# Designing a minibinder against a spore coat protein U/FanG domain

The target was a spore coat protein U/FanG domain-containing protein from Betaproteobacteria, possibly just one domain of it.

Target sequence: MKKMILATLFASATFPAIAANVNVHVLGKVLPVCTFVSPSDVTMTIPDMTPGIVENKQTTADISFWCSKGTSYTVSMNDGLNGADGKKNIKLASGDVGDLIEYDLTVDKTSGVGEGGLKENKVMLTATVAGDAYQNAKAGDYADTVVLTVAP

The starting minibinder, 69 residues long: NNNLPPAPPGAALHIIIILSPLKPKGKGSKKEREKEEKDRRAFEALVEEQRQEAQRQIEESQRRAQEQQ

The site was a largely hydrophobic groove between target strands around V42–I46 and Y142–V150. A binder strand paired with both edges, while a binder helix lay over target L81, A93 and A143. The structures and binding effects here were model predictions, and experiments might show something different. Each candidate made replacements in the best binder so far, the working design, and was compared with it.

1. Predicted binding verdict, L13A/I15Q/R51N in the binder: worsened. Binder L13 and I15 had filled the groove around target F36, V42 and M44, while binder R51 formed a salt bridge with target D41. The variant could not be placed reliably, and lost bulk, buried polarity or lost charge could each have contributed.

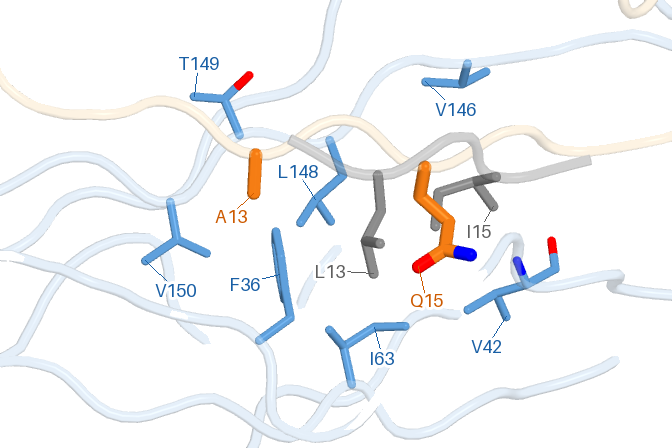
L13A and I15Q overlaid on the earlier pose near target F36, V42 and L148, with old side chains gray, new ones orange and target residues blue. The close-ups each come from a single predicted structure, whose polar contacts are dashed; the description keeps to bonds found in a majority of the models.

2. The thing to know about Q50L is that it greatly weakened the predicted interaction. Binder Q50 had hydrogen-bonded to the backbone of target A143, D144 and T145, and to the T145 side chain. Leucine's side chain cannot make those bonds, which may explain why no dependable pose emerged.

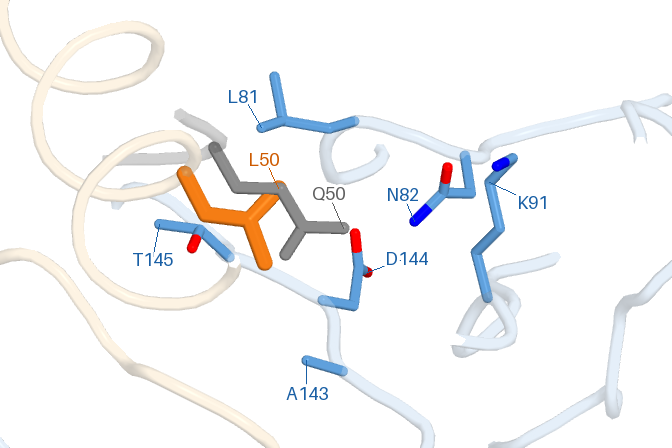
Q50L beside target L81, A143, D144 and T145.

3. With L19M/R51H/E53N, predicted binding weakened sharply. Binder L19 had rested against target M49 and Y142, and binder E53 against target L81. The new arrangement was uncertain. Mostly uncharged histidine would probably forfeit the salt bridge to target D41, though that replacement was not isolated.

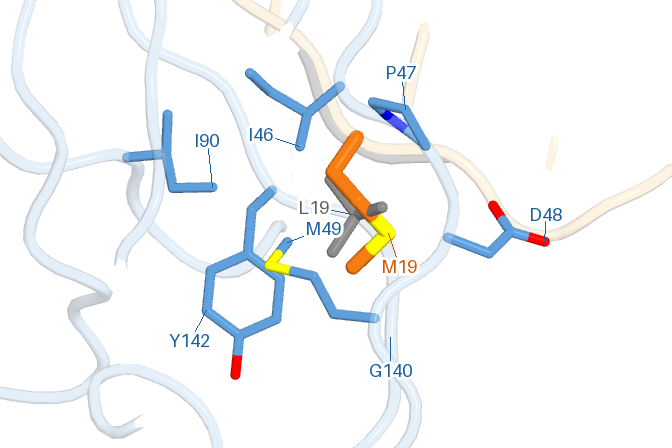
L19M near target M49 and Y142.

4. A11V/H14Y/I16N was predicted to be detrimental to binding, relative to the working design. Binder A11 had touched target F36, and binder H14 and I16 had met target D41, the histidine through a hydrogen bond. Without a trustworthy structure for the variant, the cause remained open.

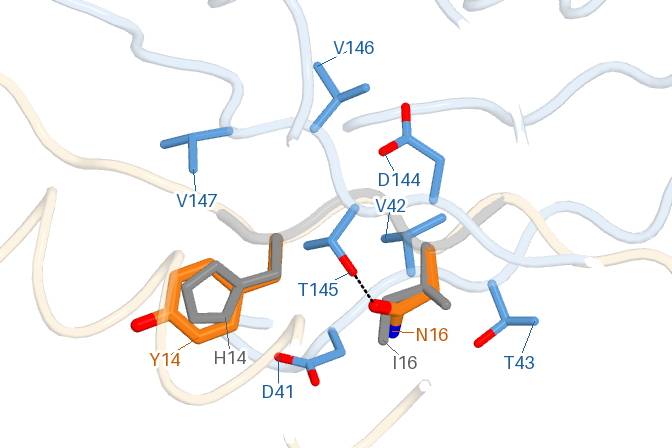
H14Y and I16N near target D41, T43 and T145.

5. The Q50N variant, set against the working design, was a much weaker binder in the prediction, with no settled pose. Asparagine kept the amide but was one carbon shorter, suggesting that the hydrogen bonds to target A143–T145 depended on reach as well as chemistry.

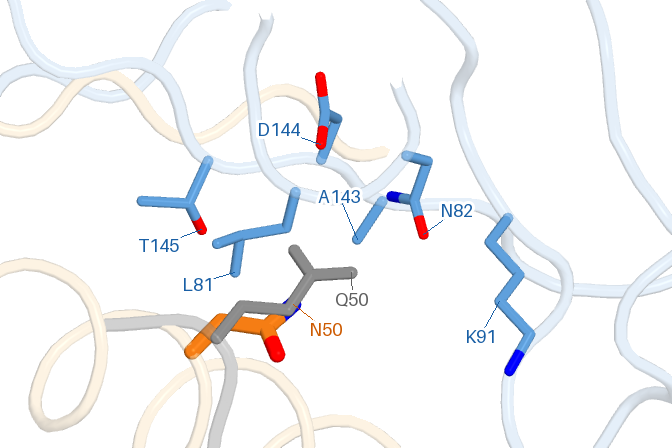
Q50N beside target A143, D144 and T145.

6. Taken as a set, H14F/S20H/Q50K appeared to disfavor modelled binding strongly. The original residues had hydrogen-bonded to target D41, D141 and A143–T145, respectively. Disturbing those bonds was a plausible cause, but the new complex was too uncertain to inspect.

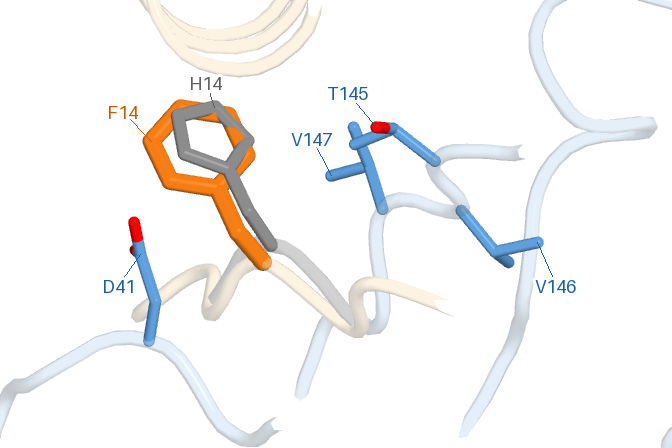
H14F near target D41 and T145.

7. Predicted binding verdict, H14I/L19M/R51K: greatly improved. Binder I14 still touched target D41 but lacked histidine's hydrogen bond to it. Binder M19 kept leucine's partners, target M49 and Y142, and binder K51 preserved the salt bridge. Elsewhere, binder Q57 gained a hydrogen bond to target N78. These modest differences did not explain so large a gain. All three replacements entered the working design.

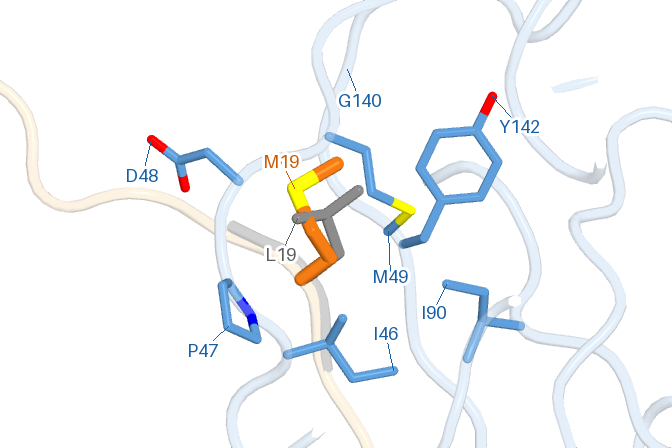
L19M among target I46, M49 and Y142.

8. The thing to know about A42V is that it left the predicted interaction about the same. Alanine on the binder helix had grazed target A93 and S94. The larger valine sat against them more fully, but the extra contact brought no evident benefit, so alanine stayed.

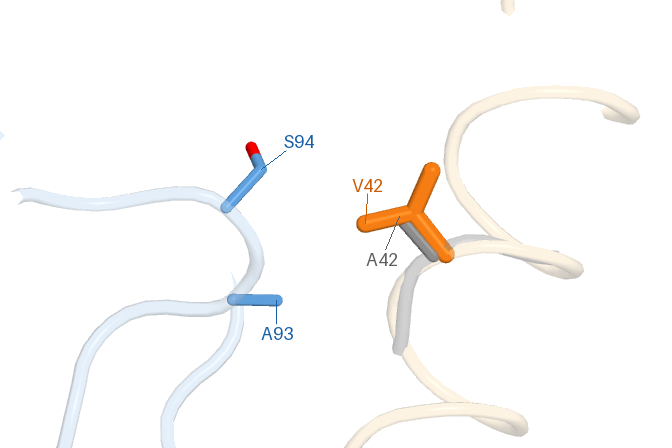
A42V beside target A93 and S94.

9. With I14V/M19L/K51L, computed binding weakened greatly. Binder V14 and L19 kept their strand pairing and neighbors, the leucine also reaching target D48. Binder L51, however, lost the salt bridge and only brushed target D41 and T145. That made the missing charge the leading suspect, though an unproven one.

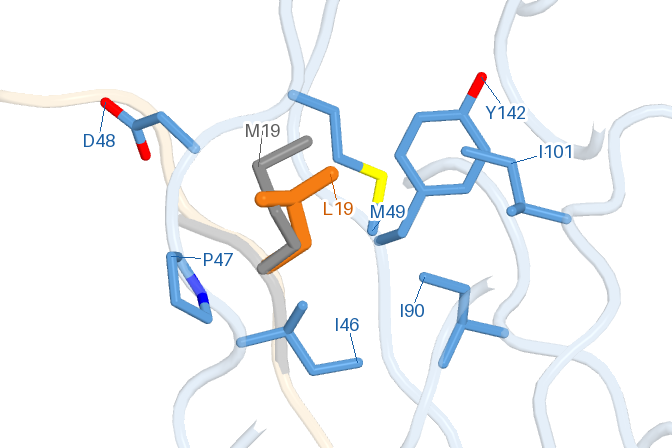
M19L near target D48, M49 and Y142.

10. G10R/A54S/Q57M was likely neutral for binding, according to the prediction. Binder R10 reached target T149, binder S54 hydrogen-bonded to target T145, and binder M57 traded the bond to target N78 for contact with target L81. Meanwhile, the side chain of binder Q50 lost its bonds to T145. Gains and losses may have cancelled, and the set was not kept.

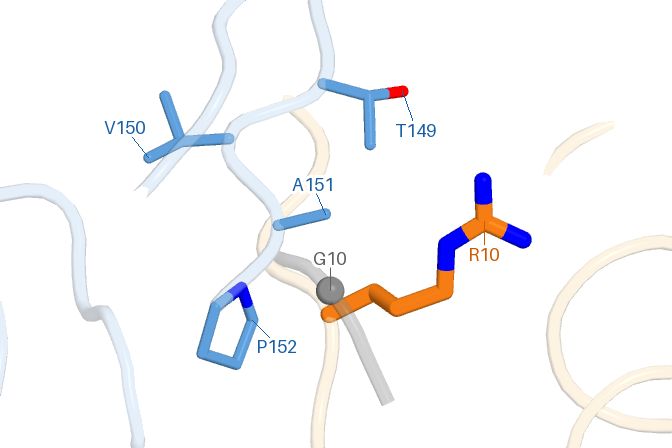
G10R beside target T149 through P152.

11. The L13M/Q50M/E53Q variant, set against the working design, was a weaker predicted binder. Binder M13 lost contact with target P39, while binder Q53 still met target L81. Binder M50 lay against target L81 and A143 without glutamine's hydrogen bonds, a likely cost given the earlier single replacements there.

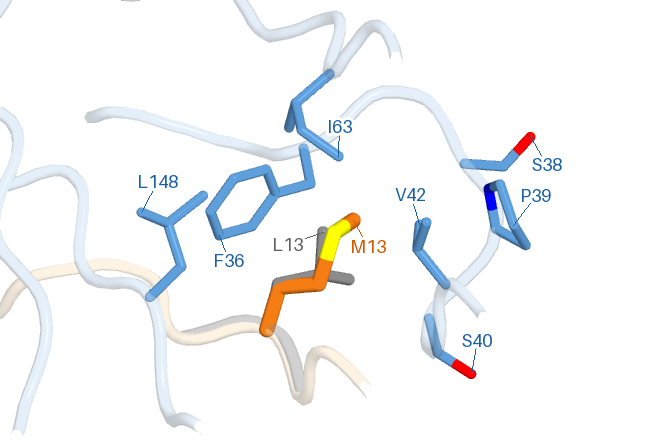
L13M near target F36, P39, V42 and I63.

12. Taken on its own, Q50R appeared to disfavor binding in the model. Arginine retained only the contact with target L81, and binder E53 and Q57 lost their contacts too. Although arginine is a good hydrogen-bond donor, it apparently lacked the length and shape suited to target A143–T145.

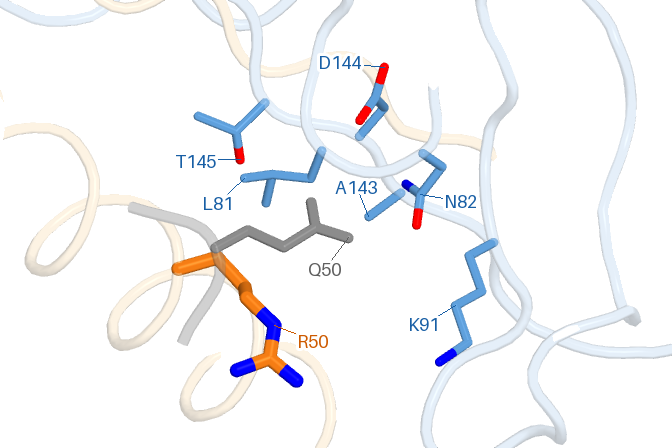
Q50R near target L81, A143 and T145.

13. With I15V, predicted binding held steady. The smaller side chain kept target M44 and L125 but no longer pressed against target V42, V146 or L148. Backbone pairing survived, and binder L13 picked up packing against L148, perhaps compensating. The working design retained isoleucine.

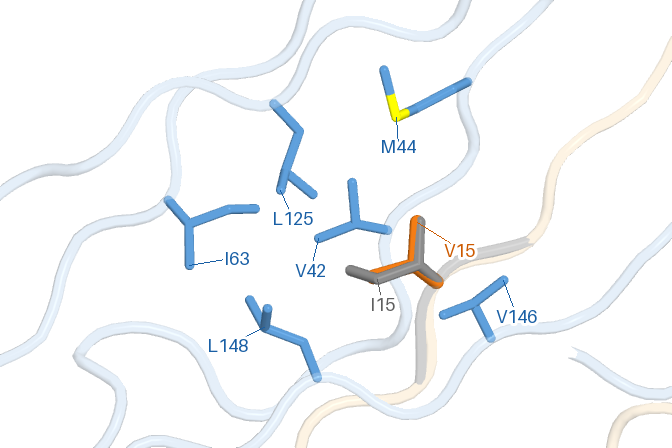
I15V among target M44, L125, V146 and L148.

14. Q57M was expected to be neutral for binding, relative to the working design. Methionine gave up the hydrogen bond to target N78 and merely skimmed that residue and target L81. The bond, which had appeared in candidate 7, therefore seemed to contribute little. Glutamine stayed.

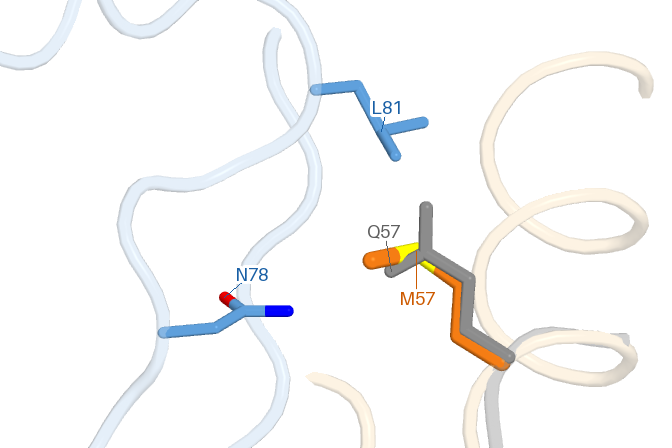
Q57M beside target N78 and L81.

15. The G10I variant was modelled as an equivalent binder to the working design. Glycine had made only glancing contact with target T149–P152. Isoleucine settled against T149, and binder A11 reached target C34, but extra packing from this loop seemed to matter little and was not carried forward.

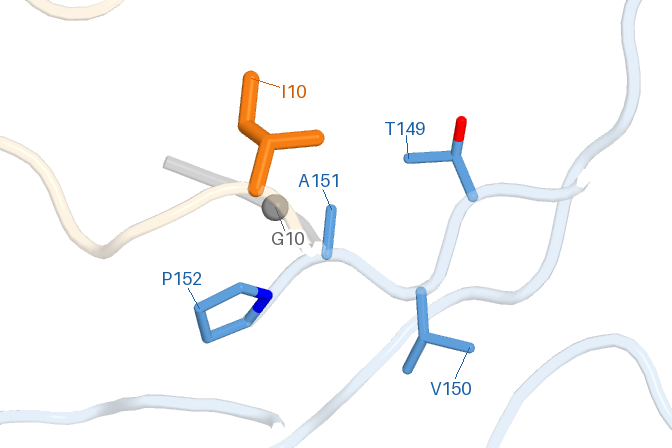
G10I near target T149, V150 and A151.

16. Taken together, A11V/M19Y/F43Y appeared to disfavor predicted binding strongly. Binder V11 added target C34, and binder Y19 added target I46, P47 and D48, plus a hydrogen bond to the target M49 backbone. Binder Y43 lost target Y142 and A143. That loss, or the cost of accommodating tyrosines, may have outweighed the added contacts.

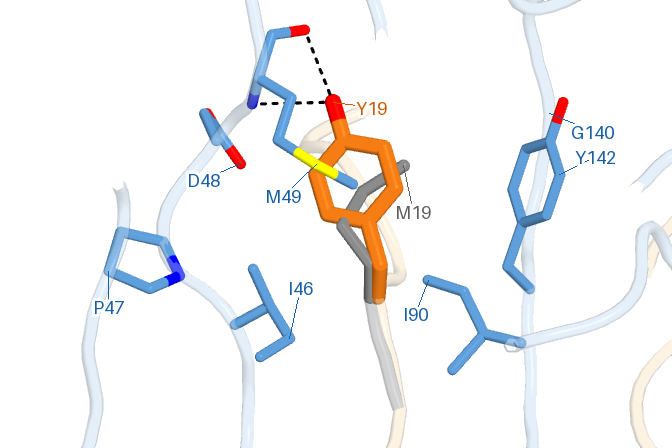
M19Y near target I46, P47, D48 and M49.

17. The L13Q variant, compared with the working design, was a stronger predicted binder. Leucine had nestled among target F36, P39, V42 and I63, whereas glutamine lay against target V147 and hydrogen-bonded to target T149. The binder strand had shifted register by one residue, so its I14, I16 and I18 took over the groove from positions 13, 15 and 17. Glutamine probably favored this shift by avoiding burial while a neighboring isoleucine could fill in. L13Q joined the working design.

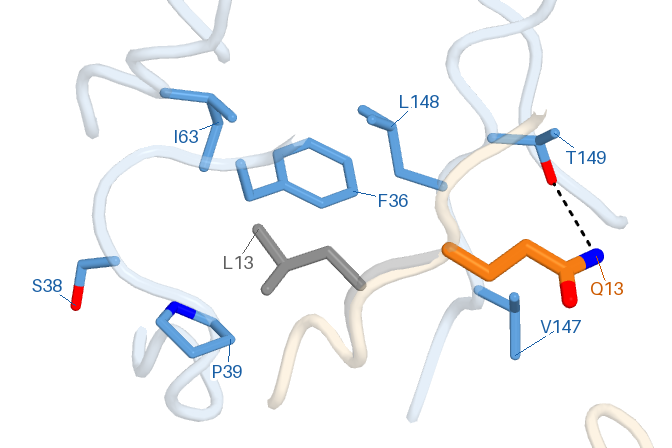
L13Q with target F36, P39, V147 and T149.

18. Taken as a group, P9D/Q50L/I58T appeared to disfavor computed binding. Binder position 9 remained peripheral, and binder T58 still touched target V147. Binder L50 kept its packing and bonded through its backbone to target T145, but glutamine's side-chain hydrogen bonds were gone, again a plausible cause.

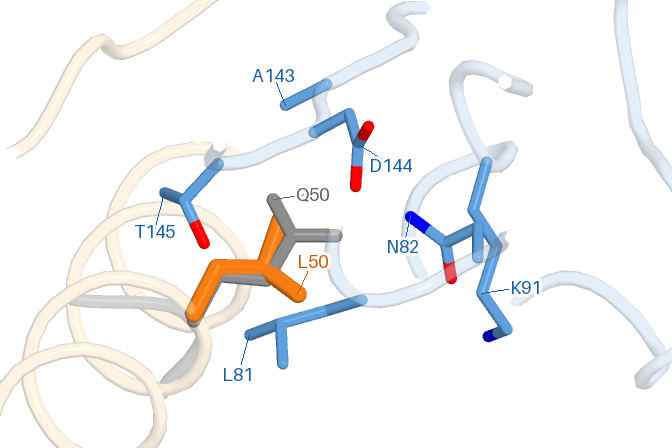
Q50L among target L81, A143, D144 and T145.

The best design overall was candidate 17, carrying L13Q/H14I/L19M/R51K. It was predicted to bind far better than the start, with a confidently modelled interface.

Final sequence: NNNLPPAPPGAAQIIIIIMSPLKPKGKGSKKEREKEEKDRRAFEALVEEQKQEAQRQIEESQRRAQEQQ

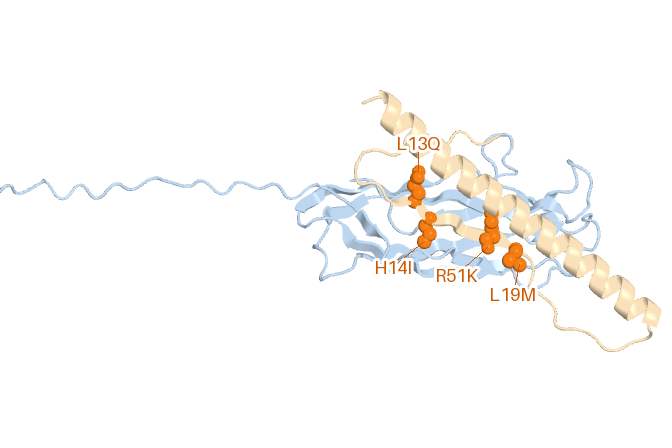
The final complex, with the target pale blue, the binder pale orange and the L13Q/H14I/L19M/R51K side chains as orange spheres.

So what did this target want? The predictions favored a strand that paired with both edges of the groove and filled it with alternate hydrophobic side chains. In the final binder, I14 met target F36 and P39, I16 met target M44 and L125, and I18 met target I90 and Y103. Polar Q13 sat outside the groove, and M19 paired with the target backbone at M44 and I46.

On the binder helix, the clearest preference was glutamine at position 50, bonded to target A143–T145. Leucine, asparagine and arginine there each weakened predicted binding. Less directly, combined replacements pointed to keeping a positive charge at binder position 51 for target D41, and phenylalanine at binder position 43 against target A93 and Y142. Extra packing from binder positions 10 and 42 earned little. The predictions favored a filled groove with these helix contacts intact, and argued against trading them for additional contacts elsewhere.